User: The target is a MarR family DNA-binding transcriptional regulator from Bacteroidota, possibly just one domain of it, and the binder is a 76-residue minibinder.

Target: MTQEQFSKYSFLLDRTARRVKQYAQQKFKLGDFDITVDQWLILKNLSENDLLSQTELAQMVFKDQPTLTRIIDILVKKGFVQRVPHPLDRRSFQLLLTNEGKSKVEELKPQIASIREKAWENLDKSDFEEFKRILNTIYNNLE

Starting design: SEEEEFEALLDRLAEAFQLFMLFAGDDEETKRIAREARRIYRRYLRAYRRGEYRRYRRILEIHVGIFAALAILYAA

This is the structural model for those sequences.
Amino acid sequence: MTQEQFSKYSFLLDRTARRVKQYAQQKFKLGDFDITVDQWLILKNLSENDLLSQTELAQMVFKDQPTLTRIIDILVKKGFVQRVPHPLDRRSFQLLLTNEGKSKVEELKPQIASIREKAWENLDKSDFEEFKRILNTIYNNLE
Amino acid sequence: SEEEEFEALLDRLAEAFQLFMLFAGDDEETKRIAREARRIYRRYLRAYRRGEYRRYRRILEIHVGIFAALAILYAA
């Protein structure tokens, strides 16, 4: 496979991944879930990782600090996240999910599963296994 | 410019990882992939901050494709 052919396949993969995200964003908006997909990503990661600093969380969710700060401010105002003083540096904060935030994560997990099911509609287990095999082969060839 | 192109690729890589994280469970294989994704992202972010655009652009583009595919797989 040439580099030109691989670049074309990489574009198709990137475009498809973006379409999945766009669909998820639509479902969250149309479903009136009270939060965005990006906001849910933050809540999910806090539910799995207690007491992260904002810097640590930014690294975990691959967002720049200004963008994450705006998201956290919104989630604090909505009552899903709280800032607590950092035990070793009182000028910095750690992030903690409130009980309401924990409930919101659990409420919306089935909606994420529903998006997953839609993405693979009309595909079966053999299609999934073949796709997985192809991806693993490409990954190993590029080591 | 080379800087703008590299930054755009870095943004696309971040978006692929965010999509992966959206659907990822908490099993050990998924956690390992997430740790590797964070390590790779930090490496390219460091390259960006050092201005090493030409050196890493091609391999970054390939990684964008690979991790977009992983995100699609885990969206399934």

How does this design sit on the target?

Model: Binder helix 1 lays L19, L22 and F23 against a surface that includes target V20, V37, W40 and I112, while its R12 and E15 form salt bridges with target D14 and R18. Helix 2 meets target F62 through R38 and Y41. Helix 3 runs along hydrophobic target residues such as L13, F131 and L135. All structures and binding effects here are computed, and none has been tested experimentally.

User: True or false: relative to the starting design, L22F with R38Q would favor binding.

Model: True, by prediction, and the pair becomes the incumbent, the design that new mutations build on. Binder F22 keeps the leucine's contacts with target V37 and W40, reaches F28 and I112, and adds a backbone hydrogen bond to W40. Binder Q38 stays on target F62 and trades M60 for Q59. The larger ring plausibly fills a hydrophobic hollow better, though either mutation could be responsible.

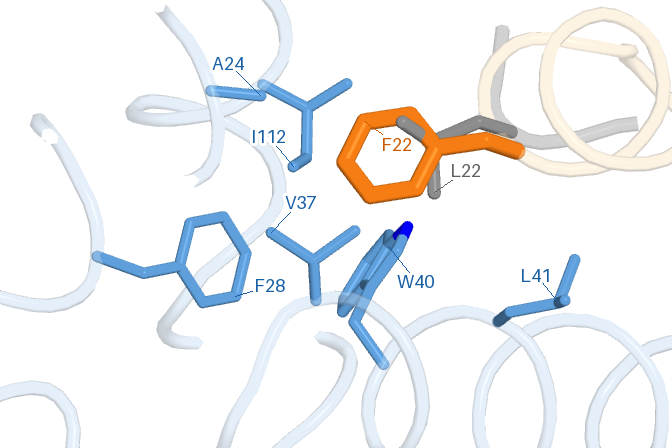
L22F near target F28, V37, W40 and I112, with the old side chain gray, the new one orange and target residues blue. Here and below, any dashes link polar atoms that lie close in one sampled model; some don't hold up in repeat predictions, and the text doesn't count them.

User: Will the target be bound less tightly after A14L and D26F?

Model: Yes, less tightly in the model, so the incumbent stays. In binder helix 1, L14 rests on target F62, which alanine only grazed, and loop residue F26 spreads from target E48 onto N45, N49 and M60. However, binder Q18 leaves target L41 and binder Y41 leaves F62. The added bulk may displace existing packing.

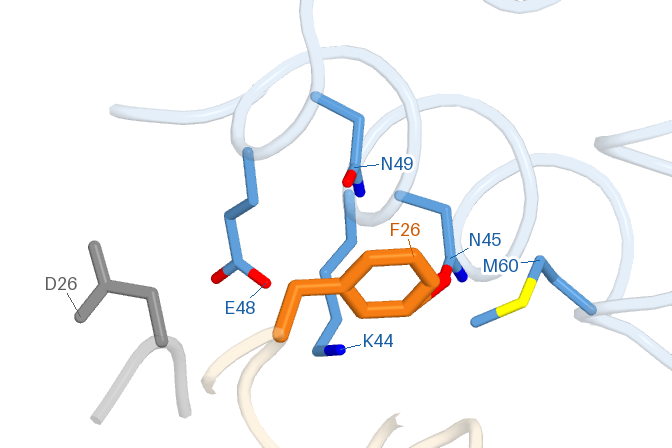
D26F beside target N45, E48, N49 and M60.

User: What would you anticipate from F17L with L45R?

Model: A large predicted improvement, and both are carried forward. In binder helix 1, L17 lies against target F62 as the phenylalanine did, while neighboring Q18 gains packing with F62 and a hydrogen bond to target K63. Position 45, in helix 2, has no lasting target contact before or after. A smaller residue at 17 may let this target loop settle closer, but the step does not separate the mutations.

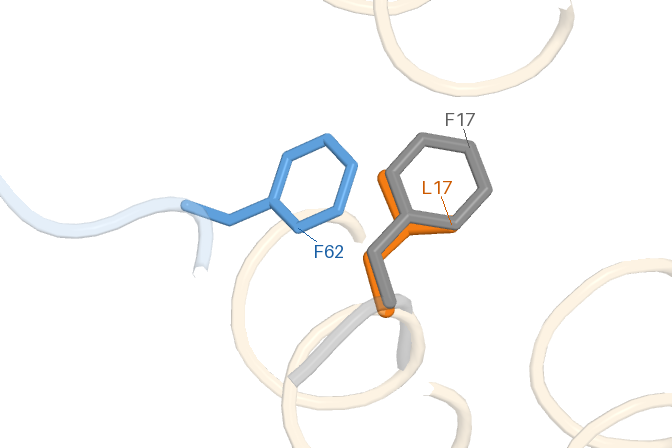
F17L next to target F62.

User: Is binding gained or reduced with R12I and G65E?

Model: Reduced, the prediction says, and neither is kept. Binder I12 gives up the salt bridge to target D14. In helix 3, E65 presses on target S10, which glycine hardly reached, and binder I62, I66 and A68 lose target F6, L142 and L13, respectively. Both the missing charge pair and a long side chain wedged under the helix could contribute.

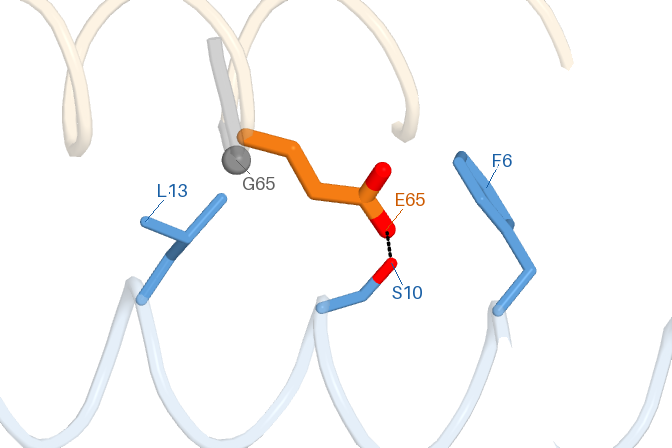
G65E among target F6, S10 and L13.

User: Are V64H and G65A expected to increase affinity?

Model: Yes, an increase is expected, and both join the incumbent. Binder H64 packs and hydrogen bonds with target D14, which valine only brushed. Binder A65 sets its methyl group against target F6 and S10. Histidine offers the carboxylate a polar partner, and alanine favors a helix more than glycine does, so both may help.

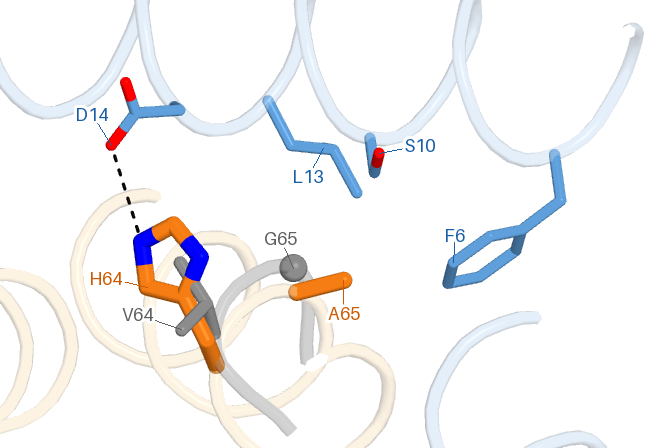
V64H and G65A with target F6, S10, L13 and D14.

User: If D26V and Y41H went into the binder, would the complex be more or less stable?

Model: About equally stable, as modeled, so the incumbent stands. Binder V26 touches target E48 as the aspartate did, and binder H41 takes over the tyrosine's contact with target F62. These contacts seem to tolerate some change in chemistry.

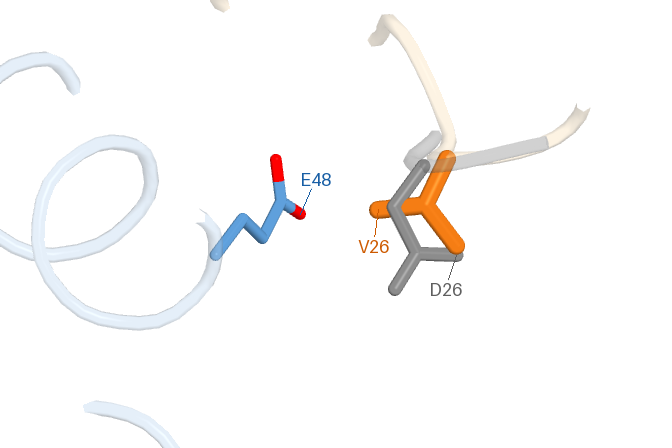
D26V beside target E48.

User: True or false: relative to the incumbent, F23M with A37S would favor binding.

Model: False; the pair is predicted to disfavor it strongly and is dropped. Binder M23 keeps target I115 and R116 but loses V20 and I112, which the ring also covered. Position 37, in helix 2, only skims target F62 either way. The likelier cause is that flexible methionine cannot span this patch as a broad ring does.

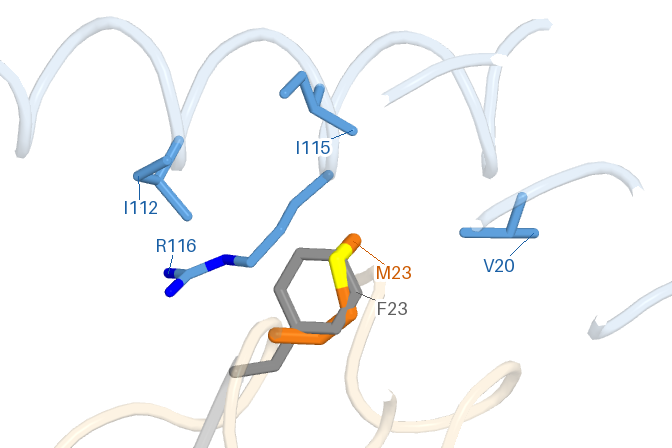
F23M among target V20, I112, I115 and R116.

User: Will the target be bound less tightly after L19G and Q38R?

Model: Yes, much less tightly by prediction, and neither is retained. Binder L19 sits against target A17, V20 and K21, whereas glycine holds none of them. Binder R38 keeps target Q59 and F62 and adds M60. Glycine probably does most of the harm, leaving a cavity and loosening helix 1.

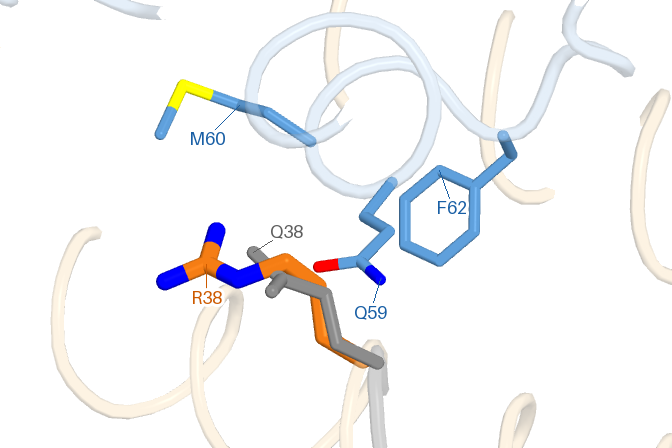
Q38R with target Q59, M60 and F62.

User: What outcome would you anticipate for L17I with F22Y?

Model: A steep predicted decline, leaving the incumbent in place. Binder Y22 leaves target F28 and I112 for K21 and L41, and hydrogen bonds to target D38. Binder I17 still meets target F62, but neighboring Q18 loses target K63. The hydroxyl may pull the ring from its hydrophobic site, and isoleucine's branching may also disturb the helix.

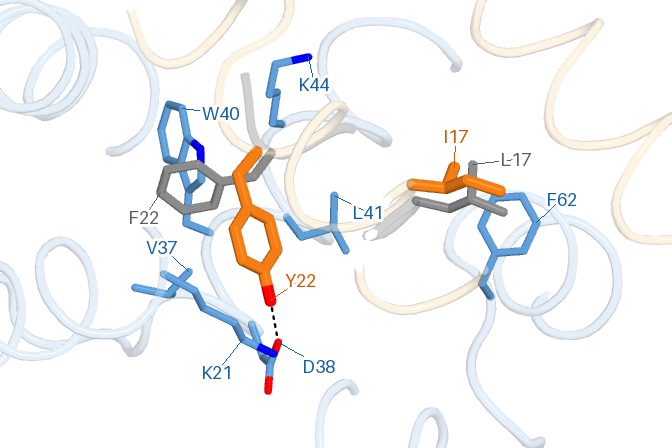
F22Y and L17I with target K21, V37, D38, W40, L41 and F62.

User: Is binding gained or reduced with L19E and A75L?

Model: Greatly reduced in the prediction, so both are discarded. The model finds no reliable placement for this binder, so its new contacts are unknown. Beforehand, binder L19 covers target A17, V20 and K21, and A75 in helix 3 lightly touches target V20, R116 and W120. Burying a charge at 19 could be costly, as could crowding at 75.

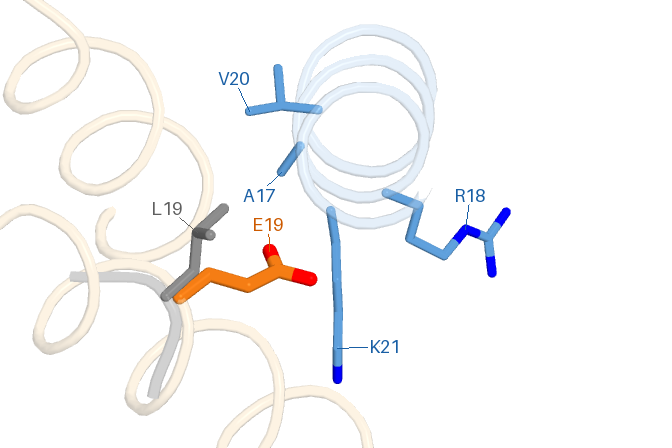
L19E near target A17, R18, V20 and K21.

User: Are R12N and M21L expected to increase affinity?

Model: No; a decrease is expected, and the incumbent holds. In binder helix 1, N12 replaces a like-charge approach to target R18 with a hydrogen bond, and L21 adds target V61 while keeping K44 and F62. Those changes look favorable. Binder Q38 does lose target Q59, and binder A65 loses target F6, but the contacts do not clearly explain the result.

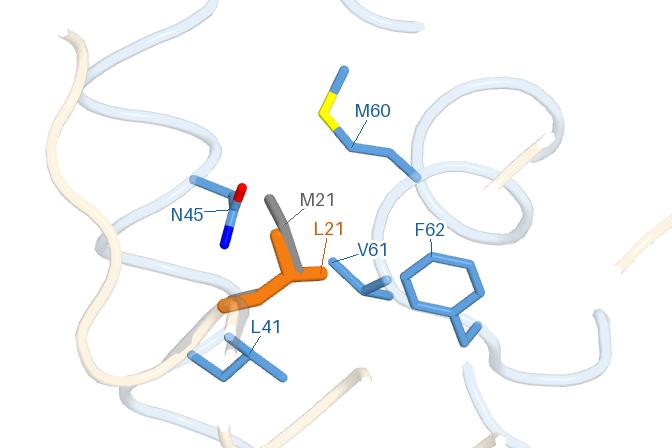
M21L near target L41, M60, V61 and F62.

User: With I62L and L70M, would the complex be more or less stable?

Model: About as stable in the model, and neither is adopted. In binder helix 3, L62 keeps target F6 and adds L142, while position 70 shifts from target L135 to Y139. These similar hydrophobic side chains appear to serve about equally well.

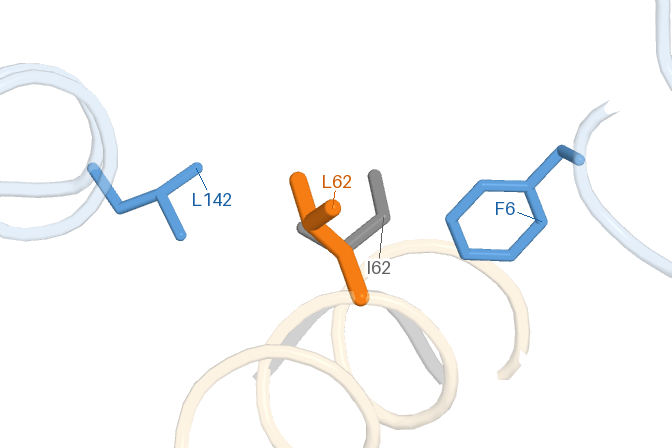
I62L with target F6 and L142.

User: True or false: L73Y with Y74W would favor binding over the incumbent.

Model: False; predicted binding is far weaker, and the pair is set aside. Binder Y73 keeps target F128, F131 and K132 and adds L135, while W74 preserves a backbone hydrogen bond to target R116. Yet binder A69 loses L135, and binder I72 and A76 lose backbone hydrogen bonds to target W120 and R116. Larger rings may push the end of helix 3 out of position.

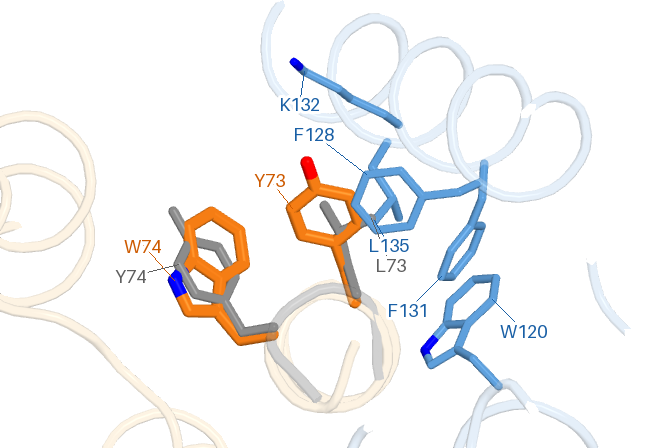
L73Y and Y74W near target W120, F128, F131, K132 and L135.

User: Will the target be held less tightly after Q18Y and L70I?

Model: Yes, far less tightly, as computed, so the incumbent remains. Binder Q18 hydrogen bonds to target K63 and the backbone of F62, whereas tyrosine bonds to target D38 and the backbone of V37 and D38. Binder I70 nearly loses the leucine's contact with target L135. The new bonds may be a poor substitute for glutamine's hold on the loop, though I70 could share the cost.

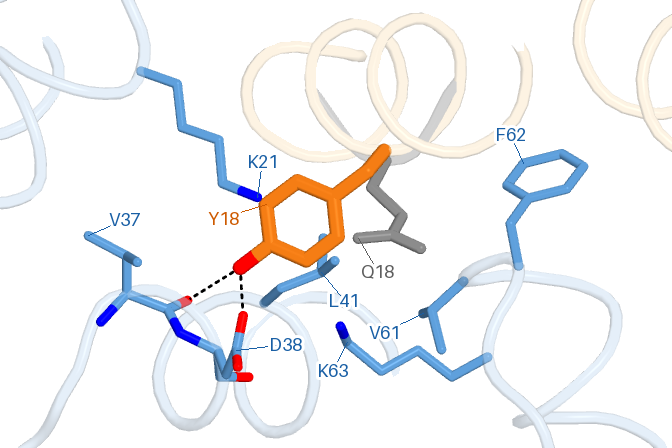
Q18Y among target V37, D38, L41, F62 and K63.

User: What would you anticipate if the binder had R12Y and A68H?

Model: A large decline in modeled binding, so neither goes forward. Binder Y12 removes the like charge near target R18 but scarcely touches it. In helix 3, H68 extends beyond alanine's contact with target L13 onto D14 and A17, and binder H64 loses D14 altogether. A larger residue at 68 may crowd out that interaction.

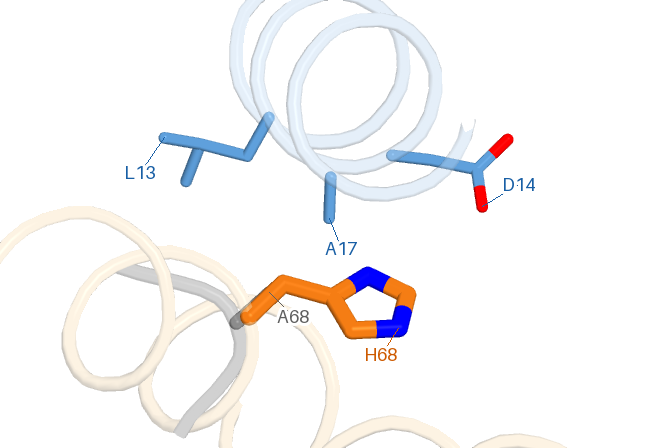
A68H beside target L13, D14 and A17.

User: Is binding gained or reduced with H64R and A68Q?

Model: Sharply reduced, by prediction, and the incumbent is unchanged. Binder R64 hydrogen bonds to target S10 instead of D14. Binder Q68 takes up a bond to D14 and touches target A17, but leaves L13. Binder L19 also loses target V20. Supplying D14 with another partner apparently cannot make up for the disturbed packing.

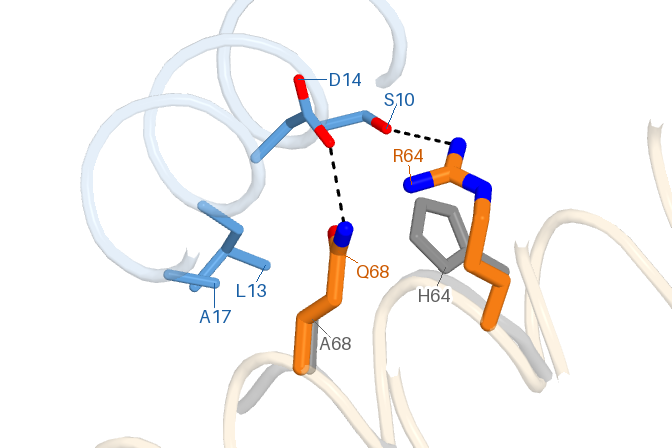
H64R and A68Q with target S10, L13, D14 and A17.

User: Are H64V and A76V expected to raise affinity?

Model: No; a large decrease is expected, and both are dropped. Binder V64 cannot hydrogen bond through its side chain and loses target D14. At the binder's C-terminus, V76 still meets target W120 and F128 but loses the backbone bond to R116, and binder I72 loses its bond to W120. Helix 3 thus seems to be loosened in two places.

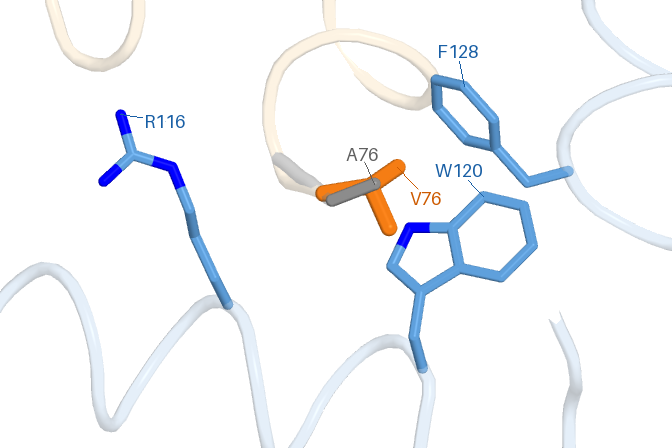
A76V near target R116, W120 and F128.

User: If A69I and L73F went in, would the complex be more or less stable?

Model: Much less stable in the prediction, so the incumbent stays. Binder I69 touches target L13, F131 and L135 just as alanine did, and binder F73 adds L135 to the leucine's partners. Meanwhile binder H64 loses its bond to target D14, and binder A76 loses target R116 and F128. Extra bulk on this closely fitted face probably lifts the helix.

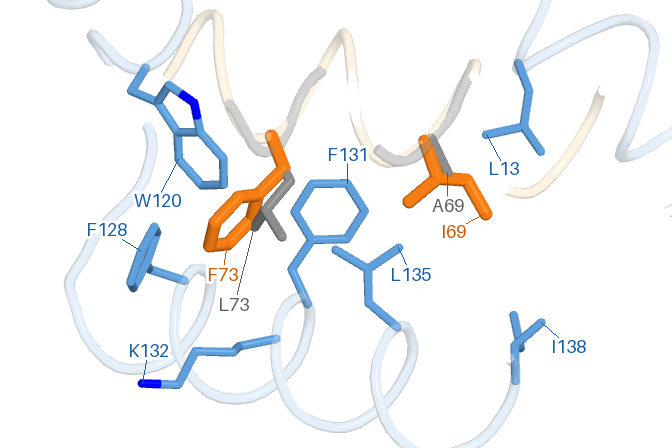
A69I and L73F among target L13, F128, F131, K132 and L135.

User: True or false: relative to the incumbent, Q38R with H64V would favor binding.

Model: False; it is predicted to disfavor binding, and neither is kept. Binder R38 retains target F62 but loses Q59, and binder V64 again loses target D14. This decline is milder than when Q38R accompanies L19G or H64V accompanies A76V, which suggests that L19G and A76V carry costs of their own.

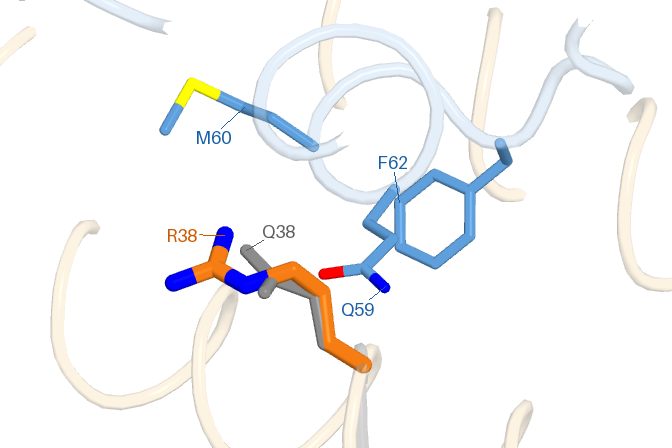
Q38R beside target Q59, M60 and F62.

User: Which design comes out best overall?

Model: The incumbent carrying F17L, L22F, R38Q, L45R, V64H and G65A. It is predicted to bind far better than the start, and its interface is modeled with confidence.

Final design: SEEEEFEALLDRLAEALQLFMFFAGDDEETKRIAREAQRIYRRYRRAYRRGEYRRYRRILEIHHAIFAALAILYAA

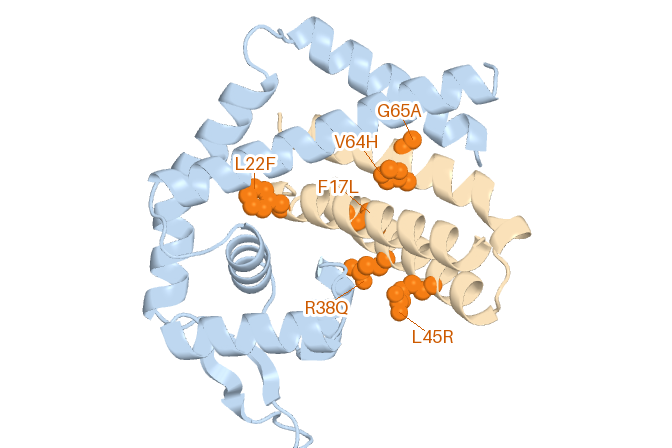
The whole final complex, with the target pale blue, the binder pale orange and side chains that differ from the start as orange spheres.

User: What does this target want from a binder?

Model: Every step pairs two mutations, so preferences at single positions are inferences. On binder helix 1, the predictions favor hydrophobic anchors: L19 on target A17 and V20, F22 among target F28, V37 and W40, and F23 across target V20, I112 and I115. Around the target's F62 and K63 loop, they favor leucine at binder position 17 and glutamine at 18 and 38.

On binder helix 3, they favor histidine at 64 as a partner for target D14, and alanine at 65, 68, 69 and the terminal 76, where the chains seem to approach closely. Binder I72 and L73 supply aliphatic packing around target F131. Binder positions 26, 41, 62 and 70 appear to accept some modest substitutions.

The predictions argue against glycine or glutamate at binder position 19, tyrosine at 18 or 22, methionine at 23, aromatic rings at 73, and bulk in place of those alanines. Replacing binder R12 never accompanies a gain. A larger side chain often adds contacts of its own while others lose theirs, so the favored mutations are those that fill available room and leave the main anchors seated.